The target is a cytoplasmic protein from Bacteroidota: MNHEILREIITTPMPYGKYKGTMIADLPLYYLEWFASQGFPKGKLGMLLATTFEIKTNGLQEIIDTLKKL

The starting binder is a nanobody, numbered sequentially along its chain: QVQLVESGGGLVQAGGSLRLSCAASGRNFSIILMGWYRQAPGKQRELVAAIAGDGTPLYGDFVKGRFTISRGNAKNTVYLQMNSLSVEDTAVYYCAALVLYDLDPSDPYVRIYFYWGQGTQVTVSS

In silico complex, binder last:
Amino acid sequence: MNHEILREIITTPMPYGKYKGTMIADLPLYYLEWFASQGFPKGKLGMLLATTFEIKTNGLQEIIDTLKKL
Amino acid sequence: QVQLVESGGGLVQAGGSLRLSCAASGRNFSIILMGWYRQAPGKQRELVAAIAGDGTPLYGDFVKGRFTISRGNAKNTVYLQMNSLSVEDTAVYYCAALVLYDLDPSDPYVRIYFYWGQGTQVTVSS
């Protein structure tokens, strides 16, 4: 459900790769850029990665920081 | 293609109020986050308020209870009630939305995009 996506990026760990275990919202932009260039994975993981990428590339980190306080 | 249509800006005296509105139009999409950013001359664009798809409101630190974001009865519409305005609130206010397009089995790629409105000027005179 798309209304949960913002909560999910701060509570879902990356399931594999160099940053396995890191919350998706905390992934560095260069790693997200790599996914963007290759195509995000299908399904929920891709949705979470793409959302985080779009937030960070538009300078919207304050959204993530504010959500973490709630 | 989602388009954001904003209205409600203008000139107001200090201490006054304005209500901004923004509607997202297009097909086959849902809103992850929708709200406003502002930019004054020589300053960085900053978060004013946003509302998540679950209805959770988020506010920039400078708001301090003066502004309230809400969803309208019309789908994909948000309002920003701005009270106790001061000259420091003078800026262009941009509607903004983070949008998820519906997935299509024949095109399974995730499509999430951020959109900006054209901006509406808010000017607070002393």

All structures and outcomes here are computed; none of these binders has been made or measured.

The first mutant changes I to R at position 31, in CDR1, and the modelled interaction gets weaker. Both side chains only graze target N2. Binder L47 gains a backbone hydrogen bond to target E62, but it and binder L58 lose their packing against target I63, which may account for the decline.

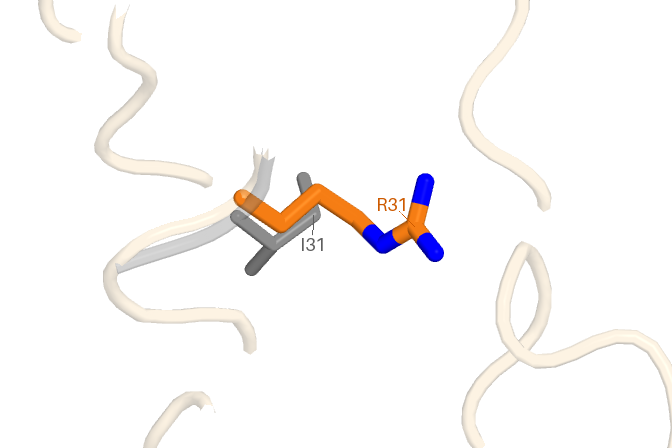
I to R at position 31, with the old side chain gray and the new orange; target residues, blue in close-ups, are too distant to appear here. These views use one predicted model apiece and draw its polar contacts as dashes; some don't hold up in repeat predictions, and the text doesn't count them.

Two CDR3 replacements, L to D at position 98 and F to L at position 114, bring a large predicted loss. The original pair covers target E54, I55, N58 and L60, whereas the mutant cannot be placed reliably. A carboxylate near target E54 and a lost aromatic ring could each contribute.

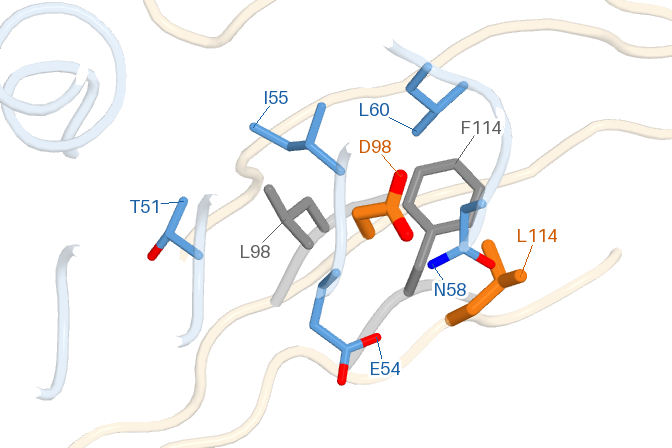
L to D at position 98 and F to L at position 114, with target T51, E54, I55, N58 and L60.

With L to F at position 98, computed binding goes down. The ring keeps leucine's contacts with target E54 and I55 and adds L6 and T51. However, binder L47 and L58 leave target I63, although L47 gains a backbone hydrogen bond to target E62. Extra bulk here may cost packing elsewhere.

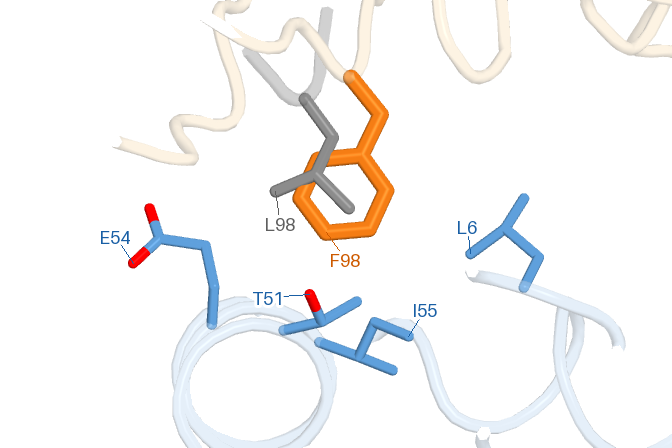
L to F at position 98, with target L6, T51, E54 and I55.

Changing L to Y at position 98 makes the modelled interaction much weaker. Leucine rests against target E54 and I55, but tyrosine yields no dependable pose. Together, the variants suggest that this site suits a moderately sized nonpolar side chain.

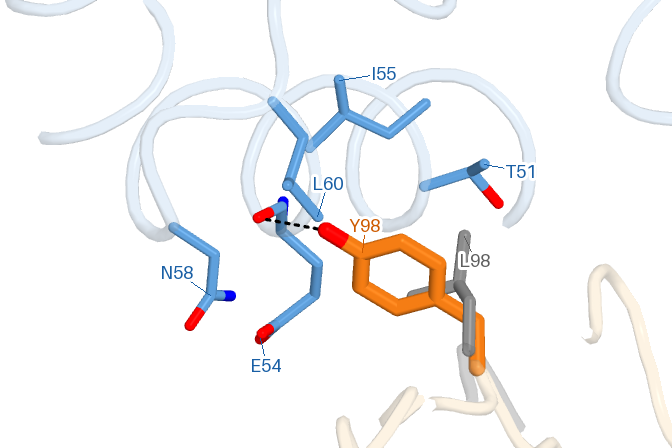
L to Y at position 98, beside target T51, E54, I55, N58 and L60.

Pairing L to T at position 100 with P to Q at position 108 leaves computed binding about level. Binder L100 packs against target N2 and M47, and binder P108 against target K42; their polar successors merely brush N2 and K42. Binder S30 loses its hydrogen bond to target N2, while binder L47 gains one to target E62. These CDR3 contacts appear dispensable.

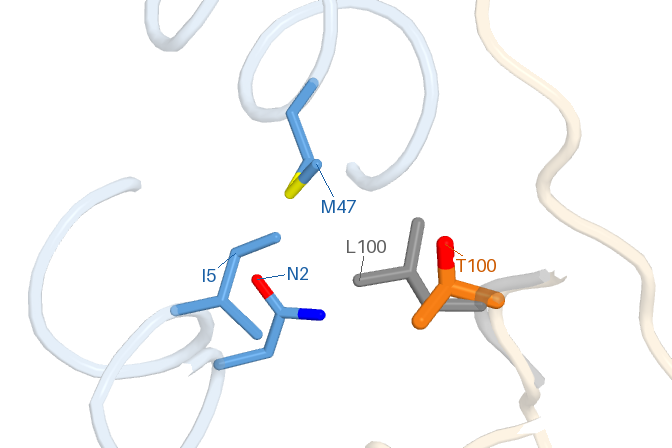
L to T at position 100, with target N2, I5 and M47.

In CDR2, G to S at position 53 produces little predicted change. Glycine hardly reaches target H3, whereas serine packs against it and hydrogen-bonds to the backbone of target N2 and H3. The cost of desolvating a hydroxyl, or the contact lost between binder V110 and target M47, may offset these additions.

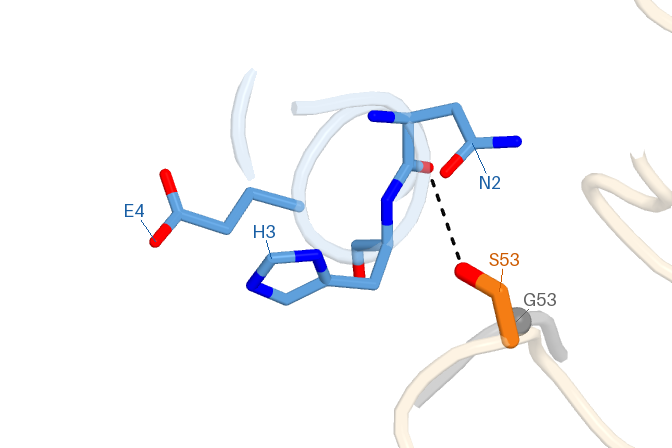
G to S at position 53, with target N2, H3 and E4.

The replacement of I to Y at position 112, in CDR3, sends computed binding sharply down. Isoleucine lies against M47, A50 and T51 on a target helix, and the mutant has no reliable bound arrangement. The ring is probably too large for this spot.

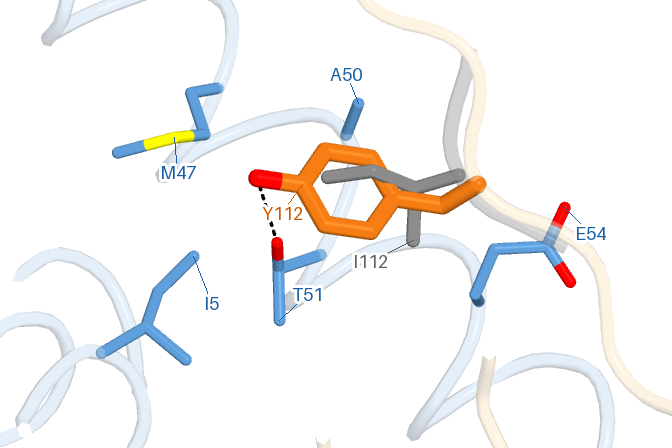
I to Y at position 112, beside target I5, M47, A50, T51 and E54.

After L to Y at position 103, the modelled interaction is essentially unchanged. Neither side chain at this CDR3 position makes lasting contact with the target. The starting sequence remains the best design so far.

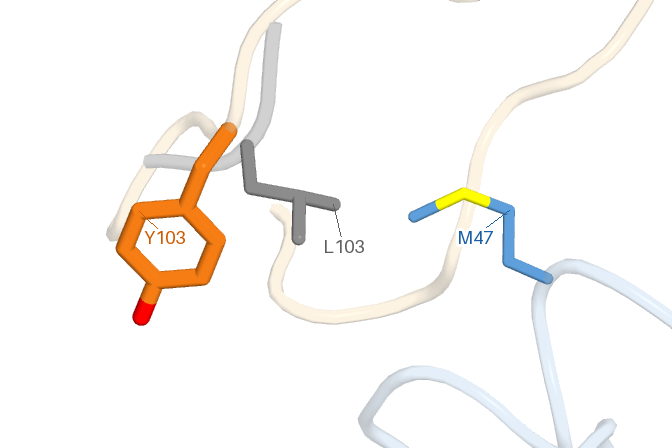
L to Y at position 103, with target M47.

Combining G to A at position 53 with Y to T at position 109 gives a predicted gain. Alanine packs against target H3, which glycine only skims, while CDR3 position 109 has no stable target contact before or after. Binder S30 loses its hydrogen bond to target N2, and binder L47 its packing against target I63. The added methyl may help, but the two replacements cannot be separated. This mutant becomes the best design so far.

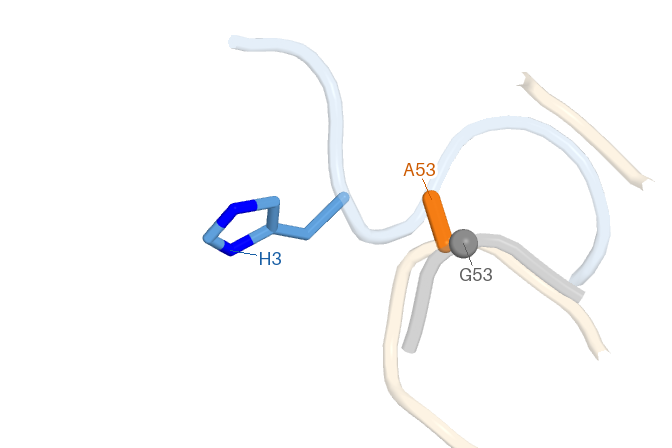
G to A at position 53, with target H3.

On that background, A to G at position 53 with F to Y at position 114 greatly weakens the modelled interaction. Glycine trades packing against target H3 for a backbone hydrogen bond. Tyrosine retains the backbone hydrogen bond to target E54 and the contacts with N58 and L60, but stops packing against E54. Binder L47 regains target I63. Either loss of packing could matter.

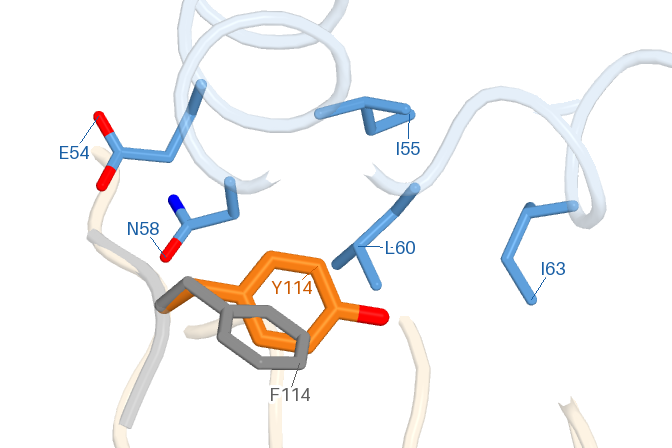
F to Y at position 114, among target E54, I55, N58, L60 and I63.

Changing D to L at position 54, in CDR2, causes a large predicted loss. Both residues pack against target H3, but only aspartate has a backbone-to-backbone hydrogen bond with it. Binder L58 picks up target L70. These small differences do not readily explain so large an effect.

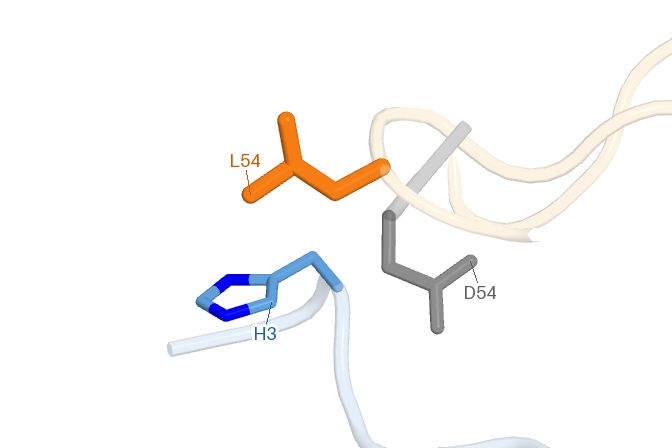
D to L at position 54, with target H3.

When D to L at position 54 is joined by V to Q at position 110, computed binding roughly matches the best design so far. The hydrogen bond to target H3 is again absent, so its loss need not be costly. Glutamine packs against target M47 as valine does, while binder L33 loses target L6 and binder I112 loses target T51. Glutamine apparently compensates for the leucine, though the contacts do not show how. Neither replacement is kept.

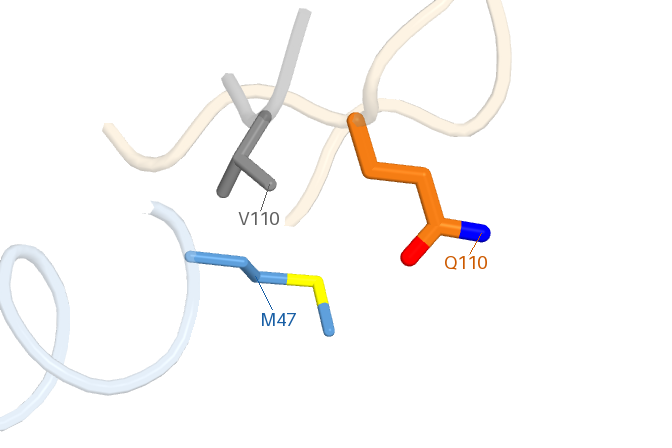
V to Q at position 110, with target M47 and the old binder superimposed on the new pose.

With L to T at position 58, the modelled interaction holds about steady. This CDR2 side chain moves along a target helix, from T66 and L67 to E62 and I63. Binder L33 exchanges target L6 and I63 for L60, and binder I112 leaves target T51. The exchanges seem to balance, and leucine stays.

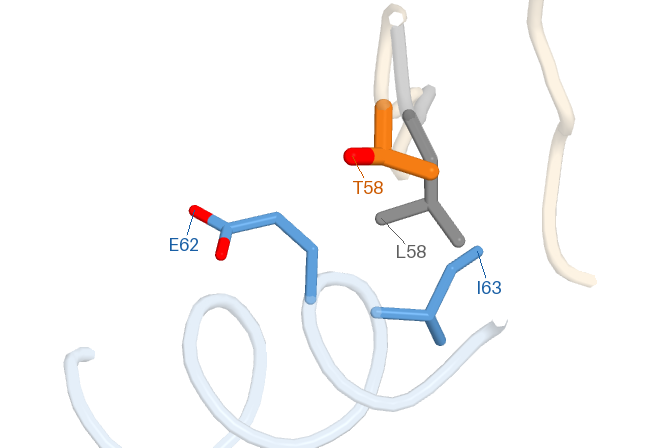
L to T at position 58, with target E62 and I63 and the old binder overlaid on the new pose.

The next mutant carries P to L at position 57, and computed binding goes up. Both residues make only glancing contact with target L70, so the contacts offer no explanation; removing proline may relax the CDR2 backbone. The replacement joins the best design so far.

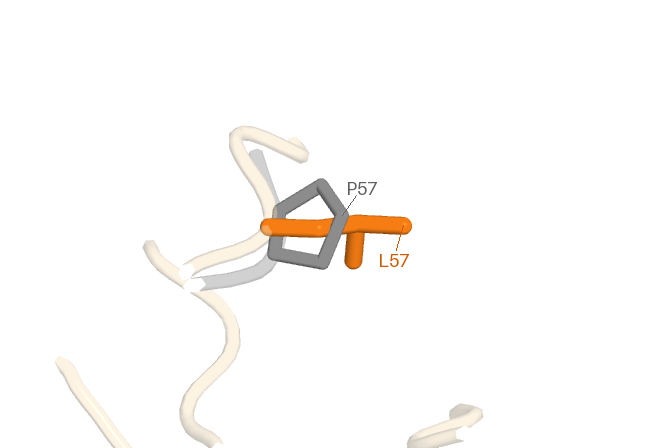
P to L at position 57, with no target residue near enough to draw.

Changing I to V at position 112 strengthens the modelled interaction. Valine keeps target A50 and T51 and swaps M47 for E54. Binder V110 gains target G46, while binder Y37 loses target I63. The smaller branched side chain may let CDR3 settle more closely against the helix, and it is carried forward.

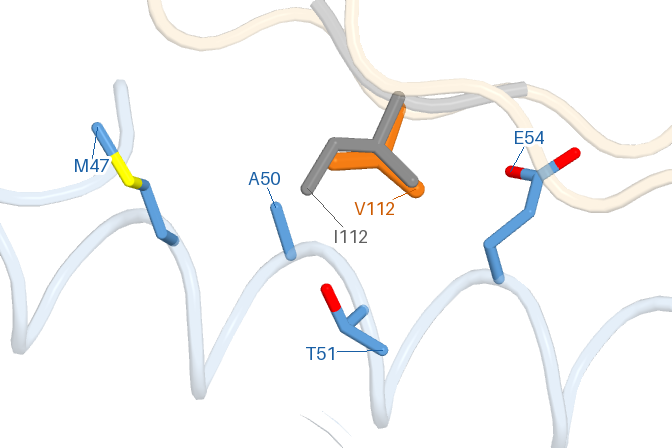
I to V at position 112, with target M47, A50, T51 and E54.

Together, A to F at position 53 and V to L at position 112 produce a steep predicted loss. Position 53 still meets target H3, and position 112 target A50, T51 and E54, but the binder shifts. Its L33 leaves target L6 and I63 and, with binder L47, moves onto target L60. Binder Y37 exchanges target L60 for a hydrogen bond to the backbone of target N58. Either larger side chain could be displacing the binder.

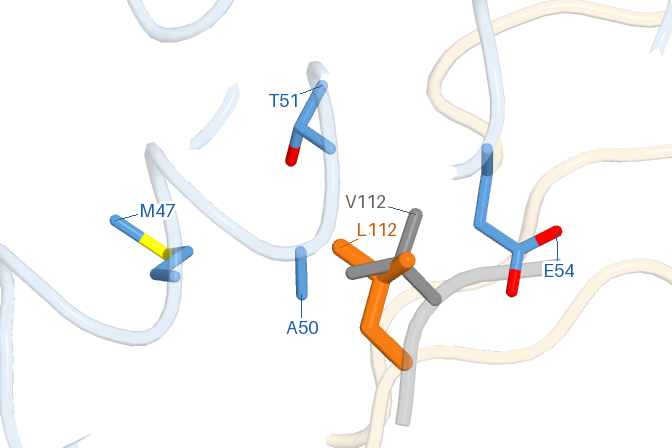
V to L at position 112, with target M47, A50, T51 and E54.

The best design overall carries G to A at position 53, P to L at position 57, Y to T at position 109 and I to V at position 112. Its interface is confidently modelled, and its predicted gain over the start is large.

Its sequence is: QVQLVESGGGLVQAGGSLRLSCAASGRNFSIILMGWYRQAPGKQRELVAAIAADGTLLYGDFVKGRFTISRGNAKNTVYLQMNSLSVEDTAVYYCAALVLYDLDPSDPTVRVYFYWGQGTQVTVSS

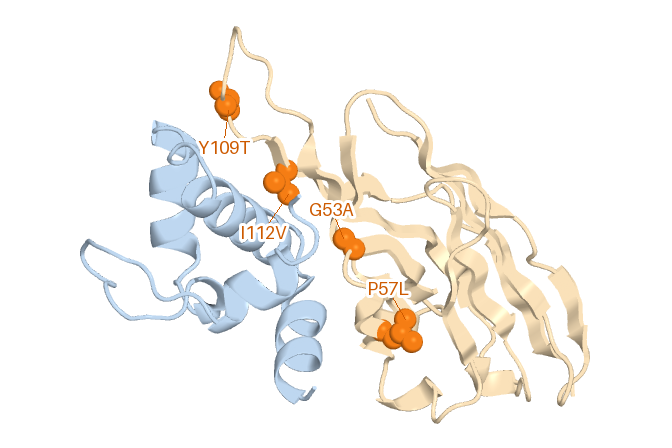
The final complex, with the target pale blue, the binder pale orange and side chains that differ from the start as orange spheres.

Against this target, the predictions favor compact, mostly nonpolar packing along the helices. In CDR3, that means leucine at 98 against target E54 and I55, valine at 112 against A50, T51 and E54, and probably phenylalanine at 114 against E54, N58 and L60. Binder I32, L33, Y37 and W116, never varied, cover target I5, L6, L60 and I63, and binder D61 forms a salt bridge with target K69.

In CDR2, the models favor a small residue at 53 and aspartate at 54 beside target H3, though the latter preference depends on context, and leucine over proline at 57. Binder positions 58, 100, 103 and 108 tolerate the replacements tried. The predictions argue against arginine at 31, aromatic rings at 98 or 112 and, less certainly, a negative charge at 98.